The target was a phage protein from Betaproteobacteria.

Target sequence: MSSYYVVSVNHTHRRHKYITFWRPDDRGYCWALSNAGKYAEANIRAHLGYYNSGCSSIAVRCQIVDPLGVAPIPGHHDFDAGPVVENTRANWKVLLANMVTQPQYKPHPLFKGARRAEWEMA

Starting binder, a nanobody, numbered sequentially along the chain: EVQLVESGGGLVQAGGSLRLFCAASGFTLSNAVMAWLRQAPGKRREWVALILGNGDTYYADSVKDRFTISRDNAKNTVSLQMNSLKPEDTAIYFCARTDDNGRYLWGQGTQVTVSS

In silico complex, binder last:
């Protein structure tokens, strides 16, 4: 059975270095994947408007997200801290292309250089 | 018994091309999510290319349009074609597999050095 991370769209801010995920059991947010909740597919699909609304949250399979994790110390690979997913266009492209299903509301993630901030800069 | 072995690394001049291979033994690659990652001296290991079980591919912005990941299930291999190489691409390149349980399998890496 596939496990999912829930990505917080609305709690990932433009200046955050990392993409924010939900902790287990809907009990908050985190950056490290080691602290993130791994939600069962059946639960995700039973509550899509909550876990995959698009505007606040998207659900993505763990096996797709895990390769995006950044090793904590370049050149010193023994560090114990869990991997993080950098808040970049390339990482969001992977996440948005692999949501469990198309959400009701189109996600507008914020990251350094995001075009959706055009209305903020005009 | 279960392992990934990278090969094909070496020294190449800037603008050149190189093809890396990742051979799996002790398991089959079908439907696996496979990735190439790299680690330059003093930097964090970062993903450069991803291939999903359905064949969809994704690339980091730094290598987009220059690198191509592909899978050969008959040979149980994943490859990375690297074109238009830059000195910034110098790194140890690793092949990795993840599964639905979040377990990673890594190779030992192959060195790529791009001289100016």
């Amino acid at each position: 059975m596939s496990s999912y991370y829930v990505v917080s769209v609305n709690h990932t801010h433009r200046r955050h270095k990392y993409i924010t995920f939900w902790r287990p059991d809907d009990r908050g947010y985190c950056w490290a994947l080691s602290n993130a909740g791994k939600y069962a597919e059946a639960n995700i699909r039973a509550h899509l408007g909550y876990y995959n609304s698009g505007c606040s949250s998207i659900a993505v399979r763990c096996q797709i997200v895990d390769p995006l994790g950044v090793a904590p110390i370049p050149g010193h690979h023994d560090f114990d801290a869990g991997p993080v997913v950098e808040n970049t266009r390339a990482n969001w492209k992977v996440l948005l292309a692999n949501m469990v299903t198309q959400p009701q509301y189109k996600p507008h993630p914020l990251f350094k250089g995001a075009r959706r901030a055009e209305w903020e800069m005009a | 018994e279960v392992q990934l072995v990278e090969s094909g690394g070496g020294l190449v001049q800037a603008g050149g091309s190189l093809r890396l291979f990742c051979a799996a033994s002790g398991f089959t690659l079908s439907n696996a999510v496979m990735a190439w990652l790299r680690q330059a001296p003093g930097k964090r290991r970062e993903w450069v290319a991803l291939i999903l079980g359905n064949g969809d591919t994704y690339y980091a912005d730094s290598v987009k349009d220059r690198f191509t990941i592909s899978r050969d299930n008959a040979k149980n291999t994943v490859s990375l074609q690297m074109n238009s190489l830059k000195p910034e691409d110098t790194a140890i390149y690793f092949c990795a597999r993840t599964d639905d349980n979040g377990r990673y399998l890594w190779g030992q890496g192959t060195q790529v050095t791009v001289s100016s």

Every structure and outcome here was computed, with each substitution's effect inferred from a predicted complex rather than measured.

## Variant 1: Tyr58 and Tyr104

We begin with Y58F and Y104A, made together. The binder's Tyr58, in CDR2, lay against the target's Val94 and Ala97 and hydrogen-bonded to Asn98. Tyr104, in CDR3, rested on the target's Asp66 and Pro67, with a hydrogen bond to the Asp66 backbone.

Predicted binding went up, and this became the working design. Phe58 kept the nonpolar contacts without the hydrogen bond, while Ala104 made no lasting contact. Neither tyrosine's hydrogen bond seemed essential, but lost contacts hardly explain a gain, and neither substitution could be credited alone.

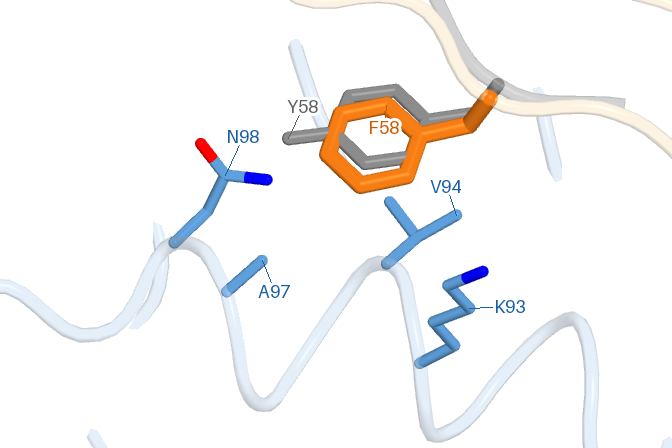
Y58F beside the target's Val94, Ala97 and Asn98, with the old side chain in gray, the new one in orange and target residues in blue. Dashes in these pictures mark polar contacts in a single prediction; only those that persist from model to model count as bonds in the text.

## Variant 2: Leu50 and Gly102

Next came L50F with G102Y. The binder's Leu50, in CDR2, sat against the target's Pro67 and Val94, and Gly102, in CDR3, grazed Lys38 and Asp66.

This form was predicted to perform far worse than the working design and was dropped. It could not be placed reliably on the target. Both substitutions added bulk, so crowding was plausible at either site.

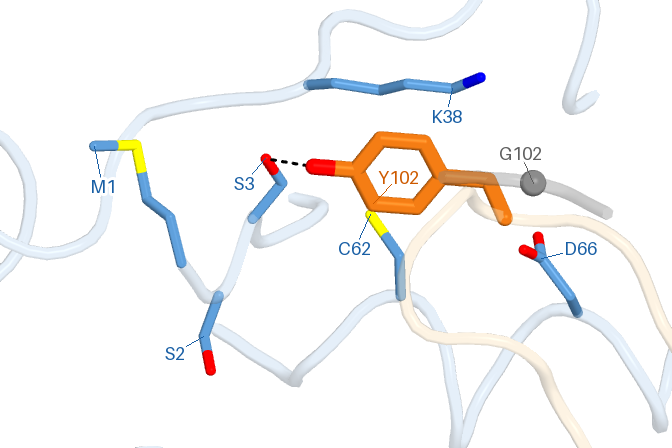
G102Y near the target's Ser3, Lys38, Cys62 and Asp66.

## Variant 3: Asp100

D100E lengthened an acidic side chain in CDR3, where the binder's Asp100 hydrogen-bonded to the target's Gln63.

The prediction left binding essentially untouched, so Asp stayed. Glu100 bonded to the backbone of the target's Met1 instead, apparently an even trade.

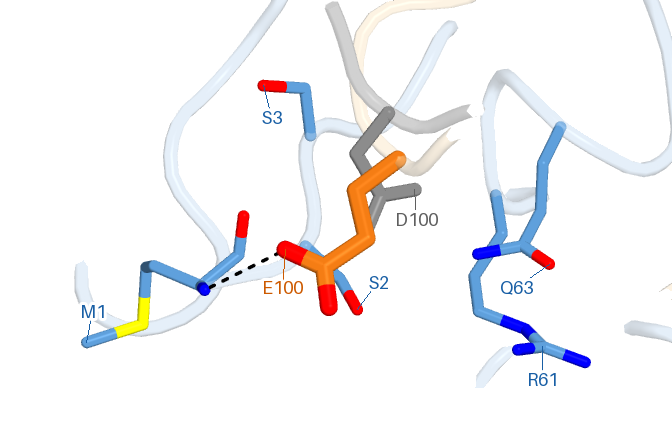
D100E with the target's Met1, Ser2, Ser3 and Gln63.

## Variant 4: Asp99

One step back along CDR3, D99P replaced an aspartate that only brushed the target's Gln63.

Here, modelled binding stayed about where it was, and we kept the working design. Pro99 brushed Gln63 too. Removing the charge and constraining the backbone seemed to matter little at this spot.

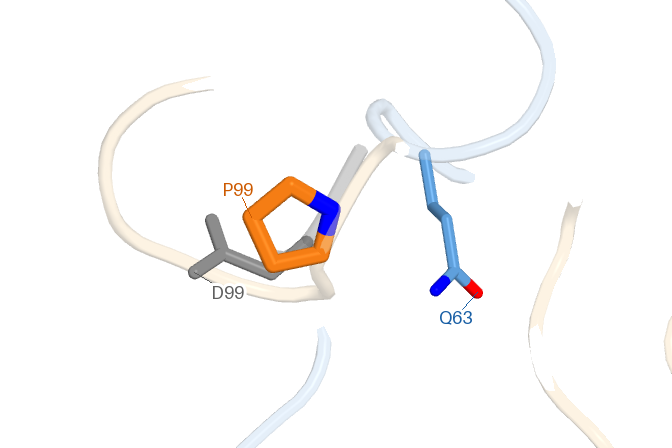
D99P next to the target's Gln63.

## Variant 5: Tyr59 and Gly102

Now consider Y59F with G102I. The binder's Tyr59, in CDR2, just reached the target's Ala90, while Gly102 lay lightly against Lys38 and Asp66.

So edited, the binder was expected to bind less strongly, and the pair was set aside. Phe59 kept its faint contact, but Ile102 found no stable partner. A branched side chain may have disturbed a loop that relied on glycine's flexibility, although Y59F could have contributed.

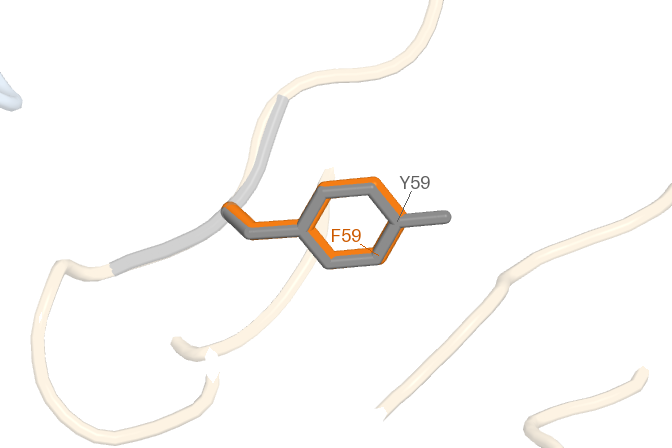
Y59F, with no target residue close enough to be drawn.

## Variant 6: Thr98

T98I concerned the CDR3 threonine that hydrogen-bonded to the backbone of the target's Gln63 and leaned on Pro67.

The computed verdict was favorable, and Ile98 entered the working design. It lay against both Gln63 and Pro67, and its own backbone hydrogen-bonded to Gln63. Covering more of this helix probably outweighed the loss of the threonine hydroxyl.

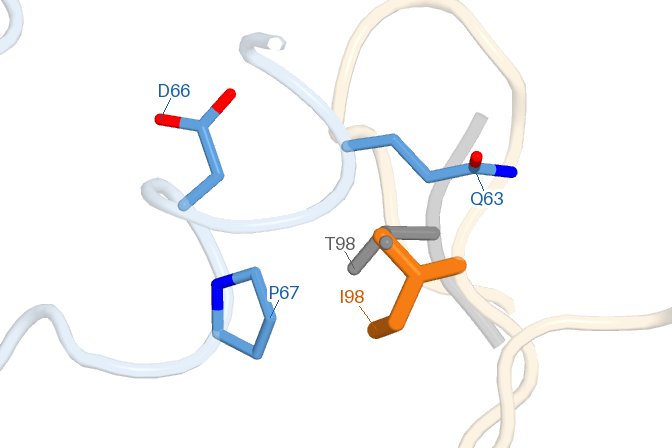
T98I against the target's Gln63, Asp66 and Pro67.

## Variant 7: Leu50

L50V shortened the binder's leucine that contacted the target's Pro67 and Val94.

Predicted binding fell sharply, so Leu50 remained. No trustworthy binding arrangement emerged. Valine is also hydrophobic, but it is shorter and branches nearer the backbone. Together with the earlier variant containing Phe50, this suggested that shape mattered here, beyond being nonpolar.

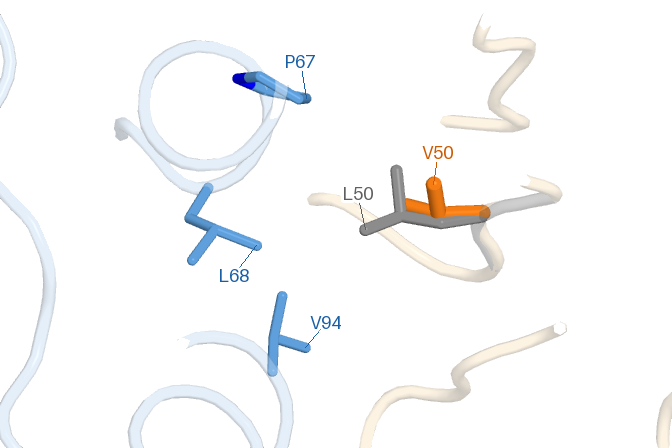
L50V laid onto the earlier design's pose, with the target's Pro67, Leu68 and Val94.

## Variant 8: Gly102

G102F put a ring on the CDR3 glycine, which by now skimmed the target's Cys62, Gln63 and Asp66.

In the prediction, this form did far worse than the working design, and it was discarded. Its position on the target was left uncertain. This time the glycine was the only residue changed, and the result agreed with the variants carrying Tyr102 and Ile102. Probably there was too little room, or the loop needed a conformation that glycine allows. Notice that a residue with such faint contacts could still matter greatly.

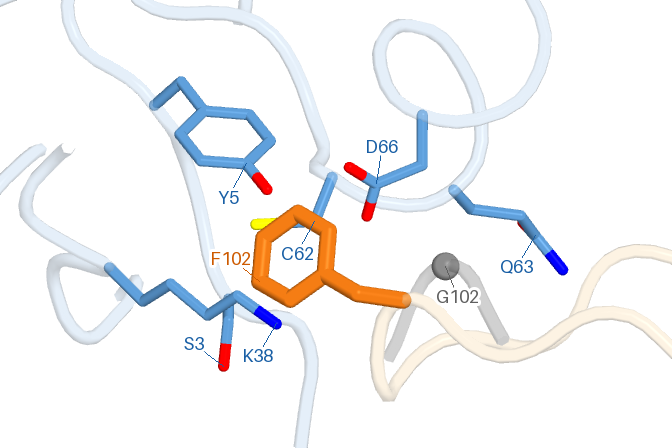
G102F laid onto the earlier design's pose, near the target's Lys38, Cys62, Gln63 and Asp66.

## Variant 9: Asp99

With D99Y, an aromatic replaced the binder's aspartate at the fringe of the target's Gln63.

Binding was predicted to be largely unaffected, and Asp99 was retained. Tyr99 made only the same glancing contact. Elsewhere, the binder's Asn101 lost a backbone hydrogen bond to the target's Lys38, while the binder's Lys64 no longer sat near the like-charged Lys93 of the target. Those changes may have offset each other.

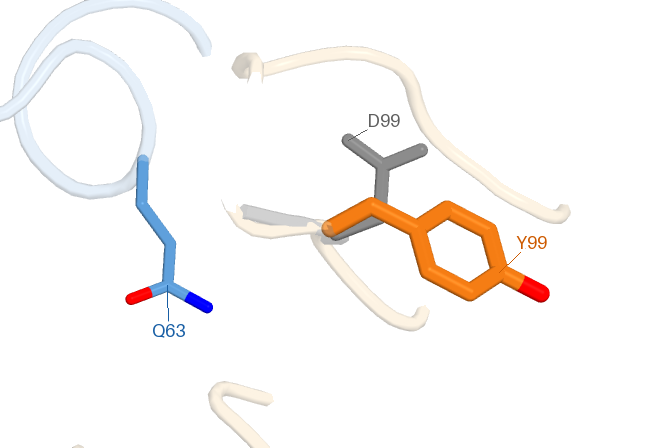
D99Y beside the target's Gln63.

## Variant 10: Leu52 and Ile98

L52R and I98K introduced two positive charges. The binder's Leu52, in CDR2, rested on the target's Ile64. Ile98 covered Gln63 and Pro67, with its backbone bonded to Gln63.

Modelled binding got much worse, and neither substitution was kept. The prediction settled on no convincing complex. Burying a charge where a hydrocarbon side chain had been is usually costly, and that could have applied at either position.

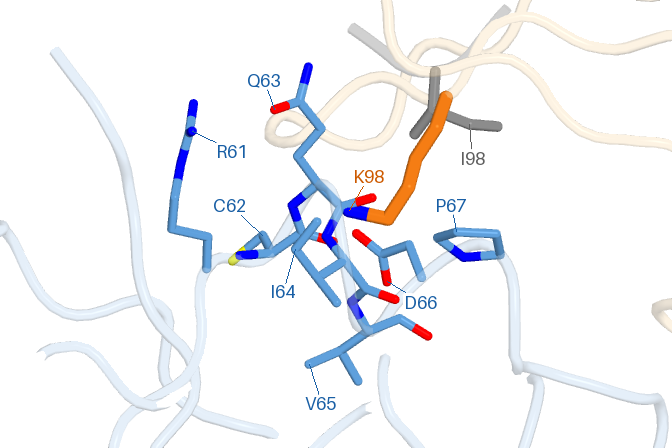
I98K laid onto the earlier design's pose, along the target's helix at Gln63, Asp66 and Pro67.

## Variant 11: Ile98

I98Y enlarged that same isoleucine, which lay on the target's Gln63 and Pro67 and bonded to Gln63 through its backbone.

This binder was predicted to bind more strongly and became the working design. Tyr98 spread across Gln63, Asp66 and Pro67. Its own backbone bond was gone, but the backbone of the binder's Asp99 now bonded to Gln63, and Asp100 formed a backbone-to-backbone hydrogen bond with the target's Ser3. The broad ring probably covered the helix better and helped seat the neighboring loop.

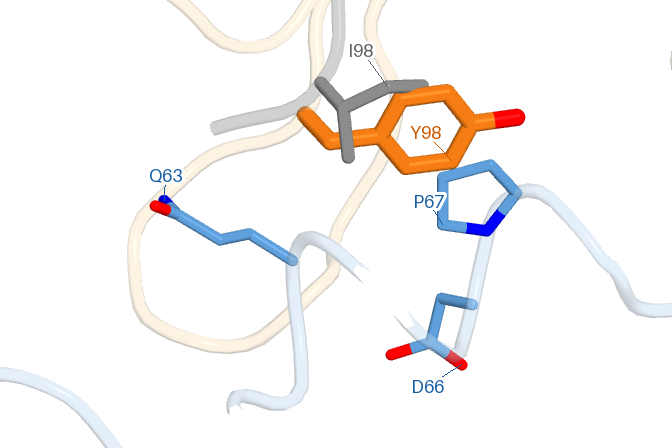
I98Y over the target's Gln63, Asp66 and Pro67.

## Variant 12: Tyr98

Y98V exchanged the binder's ring, lying across the target's Gln63, Asp66 and Pro67, for a small branched side chain.

The predicted effect was unfavorable, so Tyr98 stayed. Val98 resembled isoleucine, touching Gln63 and Pro67 and restoring the backbone bond to Gln63. The Asp66 contact disappeared, along with the backbone bonds from the binder's Asp99 and Asp100. That reversal supported the idea that the ring helped position the loop.

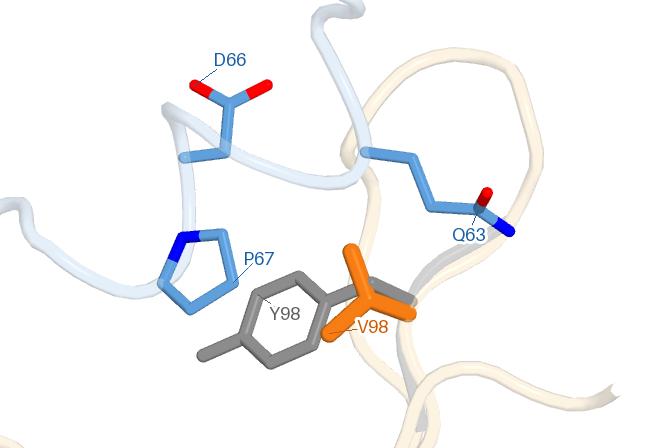
Y98V at the target's Gln63, Asp66 and Pro67.

## Variant 13: Asp100

D100S trimmed the binder's Asp100, which now lay against the target's Met1 and Ser2, hydrogen-bonded to Gln63 and paired its backbone with Ser3.

Computed binding was roughly flat, and the working design stood. Ser100 kept only the backbone bond to Ser3, suggesting that the other contacts contributed little.

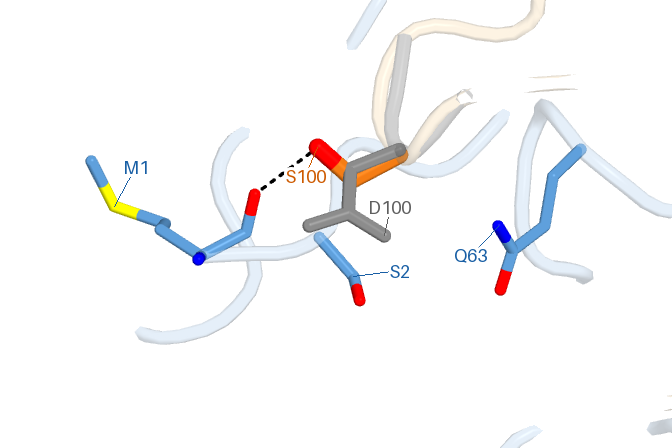
D100S near the target's Met1, Ser2 and Gln63.

## Variant 14: Leu52 and Asp100

Then came L52S with D100R. The binder's Leu52 met the target's Ile64, while Asp100 touched Met1 and Ser2 and bonded to Ser3 and Gln63.

This form performed far below the working design in the prediction and was not carried forward. It had no dependable placement on the target. Losing the leucine's hydrophobic contact was a reasonable suspect, since position 100 had tolerated other changes, but the arginine's size and reversed charge could also have been responsible.

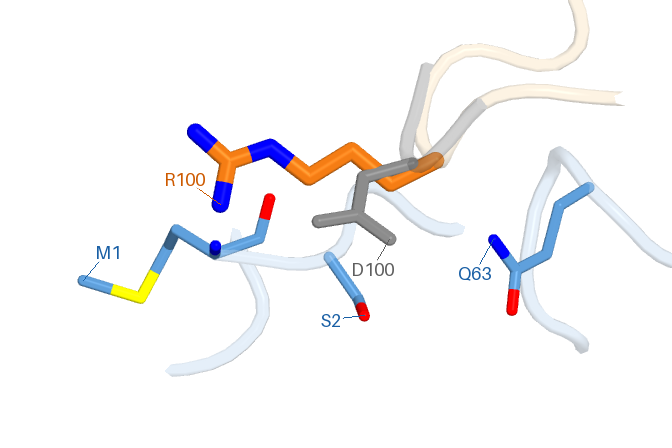
D100R laid onto the earlier design's pose, with the target's Met1, Ser2 and Gln63.

## Variant 15: Asp100

D100V put a nonpolar side chain where the binder's aspartate met the target's Met1, Ser2, Ser3 and Gln63.

Binding was expected to be about the same, so Asp100 remained. Like serine, valine preserved just the backbone bond to Ser3, an interaction that needs no particular side-chain group.

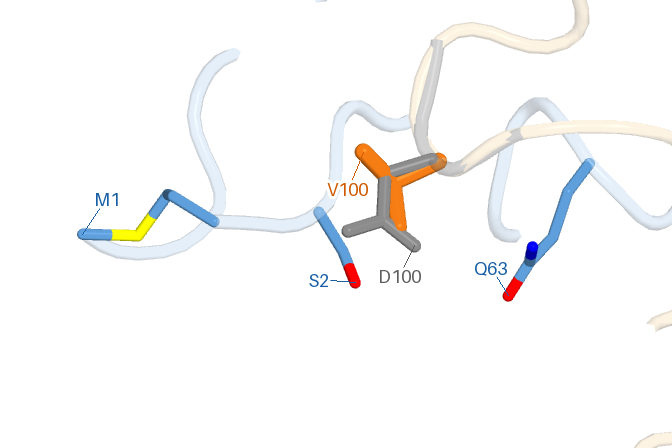
D100V beside the target's Met1, Ser2 and Gln63.

## Variant 16: Asp100

D100M placed a longer, flexible side chain at that same aspartate, between the target's first three residues and Gln63.

Once again, predicted binding stayed about level, and the substitution was not adopted. Met100 kept the Met1 and Ser2 contacts and the Ser3 backbone bond, but not the bond to Gln63, which again appeared dispensable.

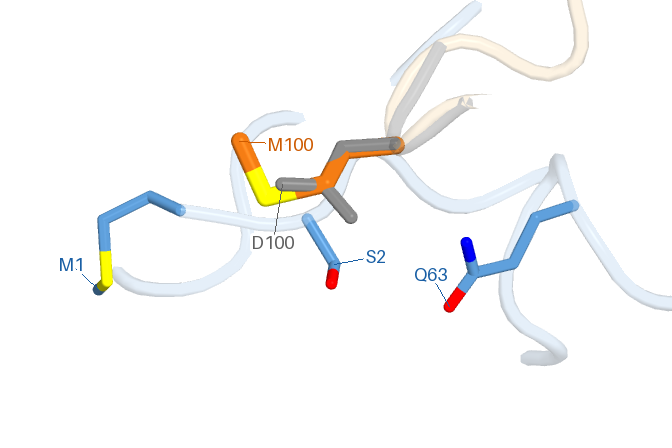
D100M with the target's Met1, Ser2 and Gln63.

## What the target wanted

The best design was variant 11, carrying Y58F, T98Y and Y104A relative to the start. It was predicted to bind far better than the starting nanobody, with a confidently modelled interface.

Its sequence: EVQLVESGGGLVQAGGSLRLFCAASGFTLSNAVMAWLRQAPGKRREWVALILGNGDTFYADSVKDRFTISRDNAKNTVSLQMNSLKPEDTAIYFCARYDDNGRALWGQGTQVTVSS

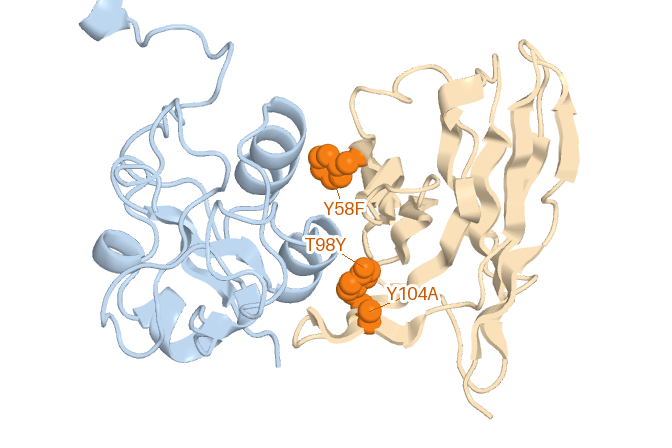
The whole final complex, with the target in pale blue, the binder in pale orange and side chains that differ from the start as orange spheres.

The predictions favored a binder that covered two helical patches of the target, around Gln63 to Leu68 and Asn91 to Ala97. On the first, they preferred a broad aromatic at binder position 98, tyrosine over isoleucine or valine, with Leu50 against Pro67. Leu52 on Ile64 looked worth keeping, though it was never changed alone. On the second, Phe58 served against Val94 and Ala97, with its benefit never separated from that of Ala104.

Three contacting binder residues went untested: Val33 on Gln63, the framework's Trp47 on Leu68, Asn91 and Val94, and the framework's Arg44, which formed a salt bridge with Glu86. Positions 99 and 100 bonded through their backbones and accepted varied side chains without gain.

Above all, the predictions argued for keeping glycine at 102 and leucine at 50, and, less certainly, for avoiding charged or small polar residues in place of the hydrophobic contacts at 52 and 98.